Researcher: The target is an HTH LytTR-type domain-containing protein from Sporanaerobium hydrogeniformans, possibly just one domain of it, and the binder is an antibody Fv.

Target sequence: MTTKNKQLQVAVSRILYADYQDRCVCIHLKDCTVPVSGSFATLCGLLGPYPQFQPCFKGVLVNLKEVRELGGDSLVLKNGERLPVSRRLQRQVQQQRLSLAEGSLRGEWL

Starting heavy and light chains: VH: DVQLQESGPSLVKPSQTLSLTCSVTGDSIRSDDWSWIRKFPGNRLEYMGFVKSSGFTYYNPSLKSRISITRDTSKNQYYLDLNSVTTEDTATYYCANVDDYYWGQGTLVTVSA VL: DIVLTQSPATLSVTPGNSVSLSCRASQSVSNQLHWYQQKSHESPRLLIKYATTLQSGIPSRFSGSGSGTDFTLSINSVETEDFGMYFCQQDLSQLDTFGGGTKLEIK

A model of the two together, with the target as the first chain:
């Protein structure tokens, strides 16, 4: 159980973002991109229990733990990749990113 | 109020490049999608793509080899270039900001020999 | 691509009667389905966003329902100004797609 939970956490932590463009529902990992069979809505539902995953643009779900900078209409991931952020989602993305940072500080030593 | 106005030729010959300009006026257009959408005869709508003020672009895969959307933020304009047109590209072309649901009035472009 | 199928293609109605227009998606779009009206020689006008939210300035006789794959636009007591084309649009994916439209015409 513990080893399997560790592997699940590593798998999720390797996800930078997921998107739906070019007729591909794709998961973008730190080292590769994996196409997924199934709908983007289903993928978003599966990742919903993980609070780091947030919609940031139409057809884009980002791992906020991998965000280095958040701007008004874009963000930059820790690997330097840039993603669009829609104006209507920007505030929600910013608020959730701040919530994760606060939770990390409080939970770091528990 | 934000207004979007399409301009460009109304007639283009096959194999040429269709080039359109969207002029944006008003006091509030910022970090939004600057989209092109076309309506074919028979009322079918097709999303062509967008450019953001930050420079991100997205193109419909069916057009990806032929389309370019660019912008000039100093002129508050963005542009559509569609290469190698055929009669199937005859449509009314709209510029649009889909985040705020603004559409231009549309301009009919006919592709005919 | 997410295909949106609208039905019926044409709907004839006497003013004062109520109608419902259908939009079905080929896969779930959650609530990211929007309804537009387009009259002759005009640009599209947003009526309903996120399946159910009435856009500011749109008469309350318009309403939207549904989620996932099945969506309905309802017009209670159609007025003569309501005749025209109606489109659904999804923006769940980066590639927006539109329904084929329903023409609402006078009976």

What is the site like?

Modeller: It spans strands, loops and helices, mixing hydrophobic side chains with charged, mostly basic ones. Numbering runs sequentially along each chain, not by an antibody scheme. Antibody residues are marked heavy or light; the rest are the target's. All structures and binding effects are computed, not measured, and could be mistaken.

Researcher: What does light D91→N do to binding?

Modeller: It strengthens predicted binding and is kept. This CDR-L3 aspartate pairs with R88, whereas the neutral asparagine only grazes K58. Heavy D99 also loses R88, but heavy S31 gains a hydrogen bond to R87, and heavy K52 and S54 engage D73. The benefit may come from that rearrangement.

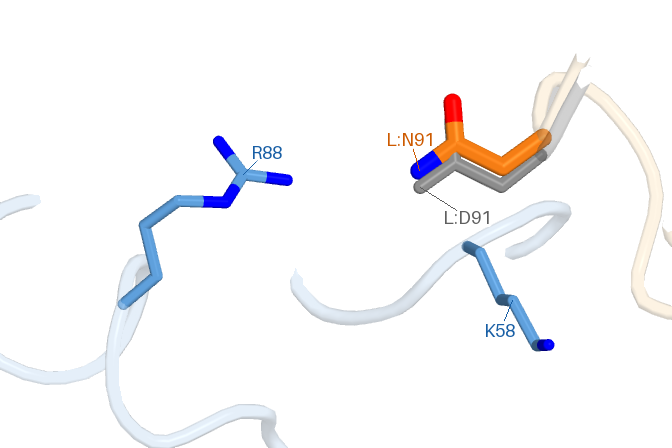
Light D91→N with target K58 and R88, the old side chain gray, the new orange and target residues blue. Throughout, dashed lines are the polar contacts of just the one model drawn; the text goes by what most predictions agree on, which may be fewer bonds.

Researcher: How does heavy D27→T/light L92→M/light D96→N compare with the best design so far?

Modeller: It falls far short in predicted affinity, with no reliable binding arrangement. The substitutions remove the salt bridges from heavy D27 to R87 and light D96 to K58, and alter the light residue against F40. Their effects cannot be separated.

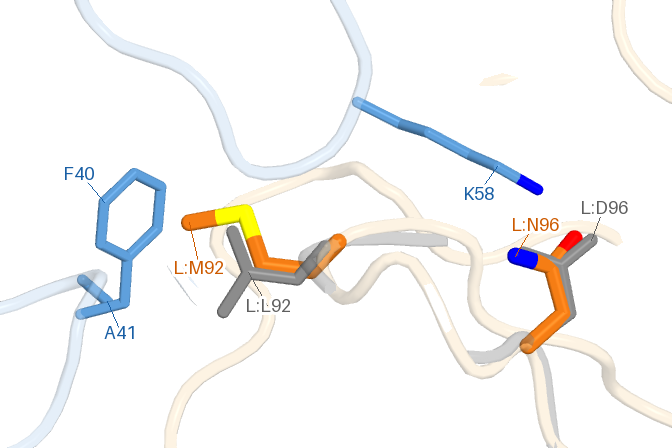
Light L92→M/D96→N overlaid on the earlier pose, with target F40, A41 and K58.

Researcher: Is light S93→L a stronger binder, a weaker one, or no change?

Modeller: A weaker binder, as modelled. This CDR-L3 leucine keeps serine's contact with Y20 and adds F40, but heavy Y47 and F50 lose K58, and heavy S54 loses a backbone hydrogen bond to D73. Its length may disturb the fit elsewhere.

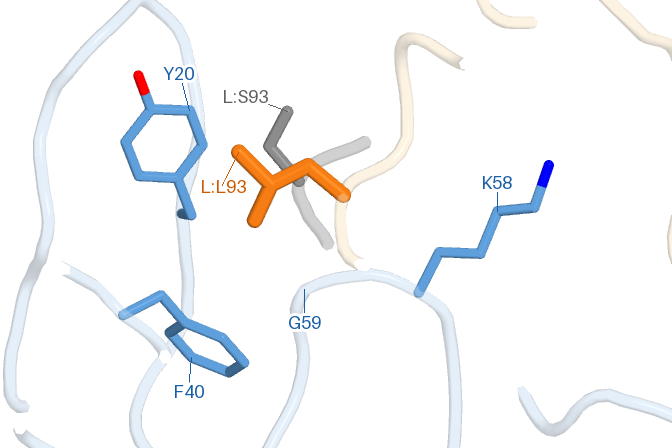
Light S93→L with target Y20, F40, K58 and G59.

Researcher: Tell me whether heavy F50→R gains or loses affinity.

Modeller: It loses a great deal of predicted affinity, and its placement becomes uncertain. The CDR-H2 phenylalanine rests against F57 and K58. Arginine probably spoils that packing while bringing positive charge near the lysine.

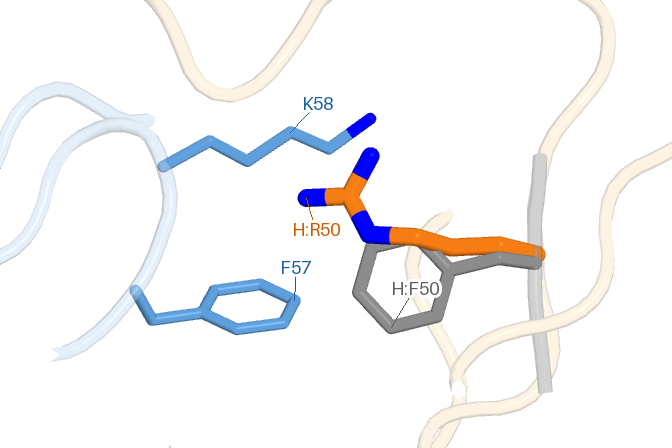
Heavy F50→R overlaid on the earlier pose, with target F57 and K58.

Researcher: What does heavy Y58→E do?

Modeller: It sharply weakens predicted binding, leaving no dependable pose. This CDR-H2 tyrosine lies against Q21. Glutamate gives up the ring and may be repelled by nearby D22.

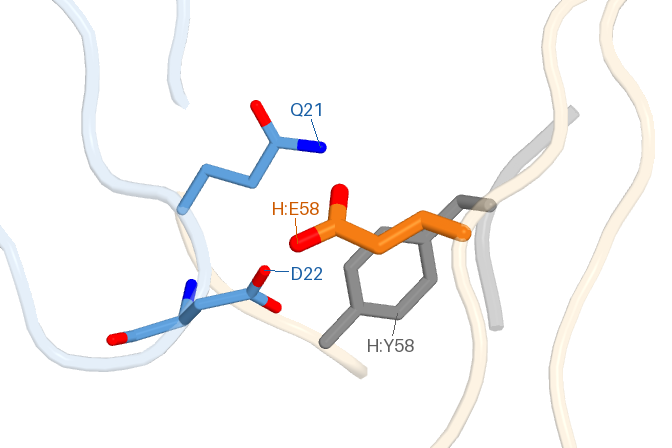
Heavy Y58→E overlaid on the earlier pose, with target Q21 and D22.

Researcher: How does heavy G55→E compare?

Modeller: It far outperforms the best design so far in the predictions, and replaces it. The CDR-H2 glycine has no lasting target contact, while glutamate lies along R82 and forms a salt bridge with it. Heavy F56 also gains S74. Together these apparently outweigh the hydrogen bonds to D73 that heavy S53 and S54 lose.

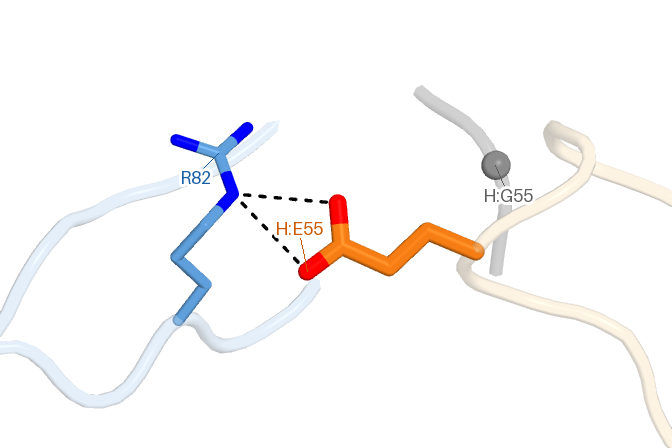
Heavy G55→E with target R82.

Researcher: Sort heavy Y58→F/light S93→V: stronger, weaker or unchanged?

Modeller: Stronger by prediction, so both carry forward. Heavy Y58 only brushes Q21 and D22, and phenylalanine makes no consistent contact. Light V93 extends serine's Y20 contact to F40 and G59. Heavy D99 gains a bridge to K58 as heavy Y47 and F50 let it go, and light L92 gains A41. Compact valine may fit better than leucine, though neither substitution is isolated.

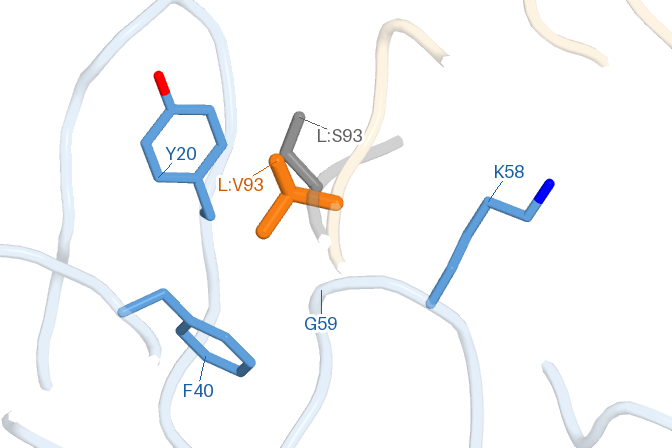
Light S93→V with target Y20, F40, K58 and G59.

Researcher: Does heavy D32→F/F56→A/D100→N gain or lose affinity?

Modeller: It loses heavily in the predictions, with no trustworthy pose. Heavy D32 in CDR-H1 and heavy D100 in CDR-H3 both pair with R87, while heavy F56 in CDR-H2 covers S74, R82, L83 and P84. Losing the charges, the ring or both could be responsible.

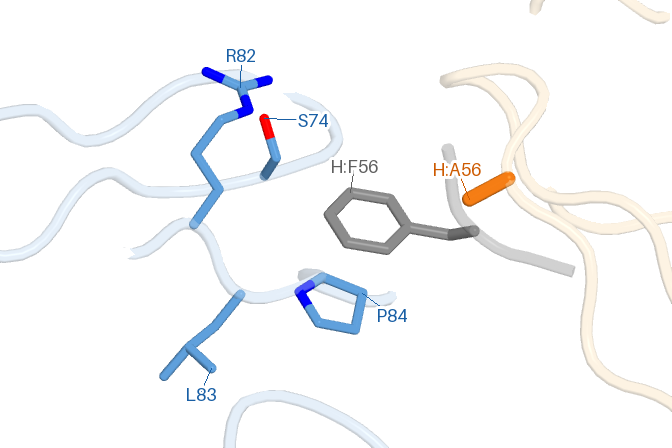
Heavy F56→A overlaid on the earlier pose, with target S74, R82, L83 and P84.

Researcher: What does light Q27→P/S30→N do to binding?

Modeller: Nothing notable; predicted binding holds steady, and neither is kept. In CDR-L1, proline touches S39 as glutamine does, and asparagine firms up serine's faint contact with A41. Light D1 gains a bridge to R23, without evident benefit.

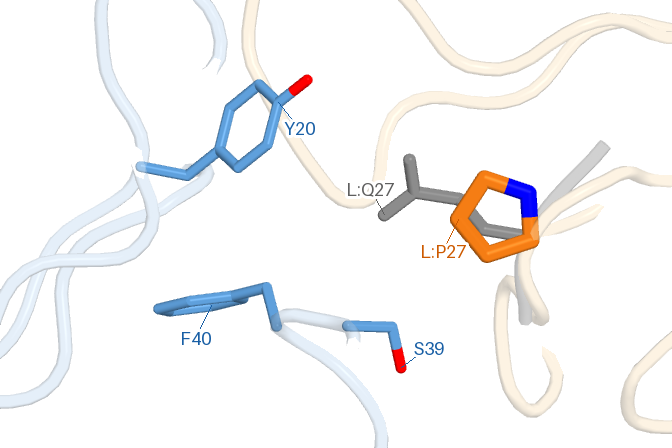
Light Q27→P with target Y20, S39 and F40.

Researcher: How does the light Q32→E mutant compare?

Modeller: It closely matches the best design so far in computed affinity and is set aside. A glancing CDR-L1 contact with R88 becomes a salt bridge, and light D1 again pairs with R23. The cost of stripping water from the charges may cancel their attraction.

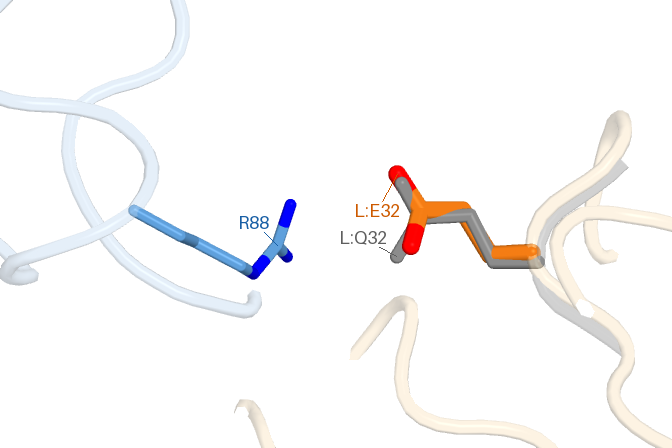
Light Q32→E with target R88.

Researcher: Where does light L92→Y fall: stronger, weaker or unchanged?

Modeller: Much weaker, as predicted. This CDR-L3 leucine contacts F40 and A41, and its backbone hydrogen-bonds to that of G59. Tyrosine retains only A41, and the pose shifts: heavy residues gather around K58, but heavy D27 and S31 lose R87, and heavy D33 loses F57. The hydroxyl may be poorly accommodated in this nonpolar spot.

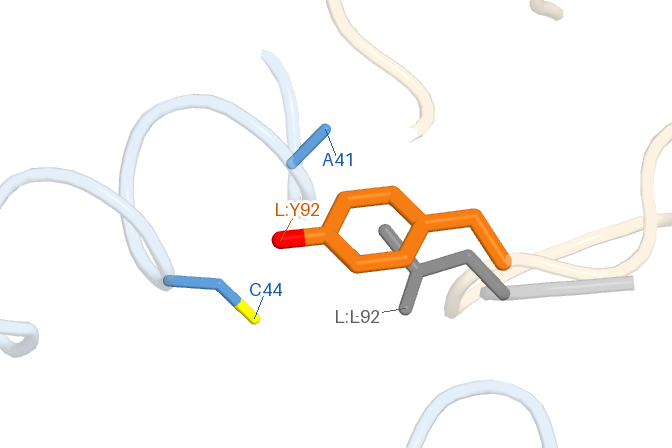
Light L92→Y with target A41 and C44, the earlier binder overlaid on the new pose.

Researcher: Does light Y50→L gain or lose affinity?

Modeller: Neither; predicted affinity is about the same, so tyrosine stays. This CDR-L2 ring only skims R88, leucine makes no lasting contact, and heavy F56 loses S74. The position seems to contribute little.

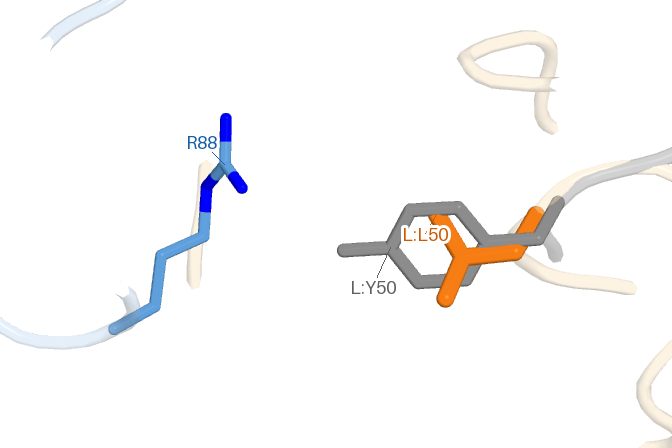
Light Y50→L with target R88.

Researcher: What does heavy D27→Q/heavy D33→E/light L92→F do?

Modeller: It strengthens predicted binding, and all are kept. In CDR-H1, heavy Q27 gives up the R87 bridge, heavy S31 also releases R87, and heavy E33 still touches F57. Light F92 preserves leucine's contacts with F40, A41 and G59, while heavy D99 regains R88. No single substitution can be credited, but the result suggests that tyrosine's problem is its hydroxyl rather than its ring.

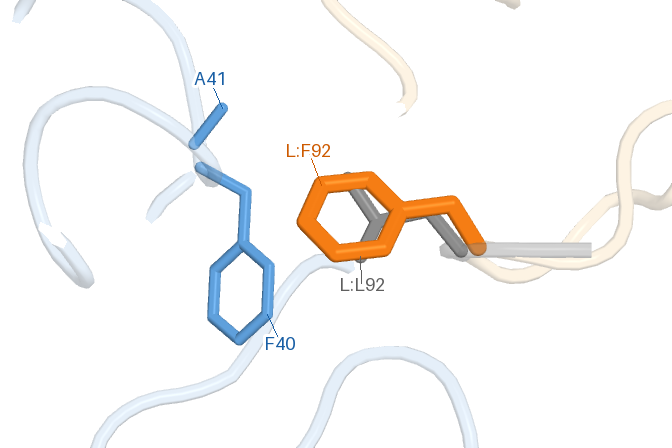
Light L92→F with target F40 and A41.

Researcher: How does heavy D32→R/heavy E55→A/light V93→G compare?

Modeller: It falls far short in the predictions, with no settled pose. Arginine puts a like charge by R87, alanine cannot bridge to R82, and glycine removes the side chain against Y20 and F40. Any of these could contribute.

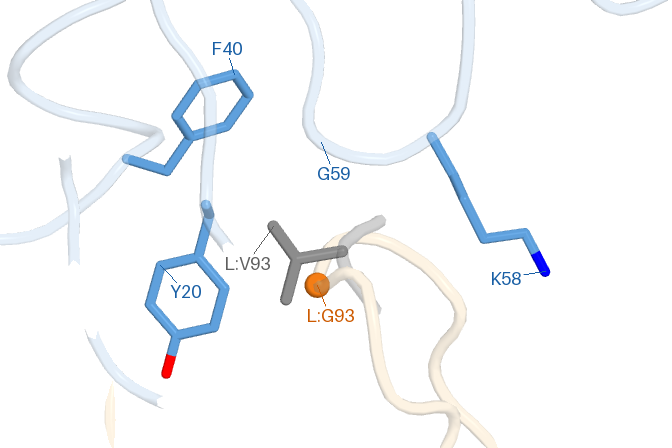
Light V93→G overlaid on the earlier pose, with target Y20, F40, K58 and G59.

Researcher: Is light F92→W/D96→E stronger, weaker or unchanged?

Modeller: No notable change is predicted, so neither is adopted. Tryptophan keeps phenylalanine's contacts and adds C44, while glutamate still pairs with K58. However, heavy D99 loses its bridges, light V93 loses F40, and heavy E33 nears the like-charged D73. Gains and losses appear to balance.

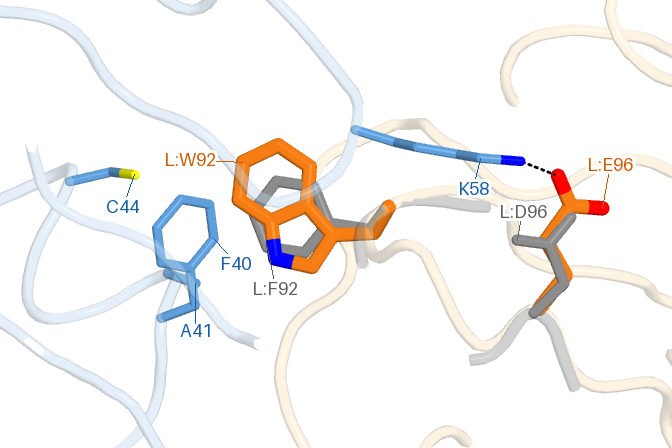
Light F92→W/D96→E with target F40, A41, C44 and K58.

Researcher: Which design is best overall?

Modeller: The one with heavy D27→Q/D33→E/G55→E/Y58→F and light D91→N/L92→F/S93→V. Its predicted binding is far better than the start's, and its modelled interface is confident.

Final sequences: VH: DVQLQESGPSLVKPSQTLSLTCSVTGQSIRSDEWSWIRKFPGNRLEYMGFVKSSEFTFYNPSLKSRISITRDTSKNQYYLDLNSVTTEDTATYYCANVDDYYWGQGTLVTVSA VL: DIVLTQSPATLSVTPGNSVSLSCRASQSVSNQLHWYQQKSHESPRLLIKYATTLQSGIPSRFSGSGSGTDFTLSINSVETEDFGMYFCQQNFVQLDTFGGGTKLEIK

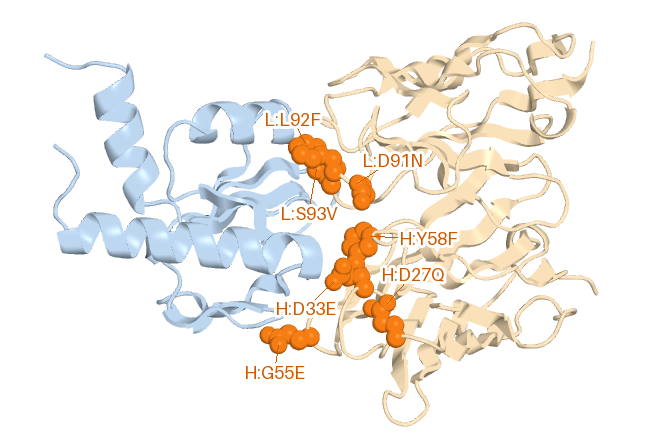
The final complex, target pale blue and binder pale orange, with side chains that differ from the start as orange spheres.

Researcher: What does this target want from a binder?

Modeller: The predictions favor well-placed acids facing its basic residues: heavy E55 for R82, the clearest single gain, heavy D32 and D100 for R87, heavy D99 for K58 and R88, and light D96 for K58. Not every salt bridge helps: asparagine is preferred at light 91, and glutamate adds nothing at light 32.

They also favor nonpolar packing, with heavy F50 against F57, heavy F56 over L83 and P84, light F92 against F40 and A41 with its backbone bonded to G59, and compact light V93 beside Y20. Some of these preferences rest on combined substitutions. The predictions disfavor arginine at heavy 50, glutamate at heavy 58, tyrosine at light 92, leucine at light 93, and removing several of the anchoring side chains together.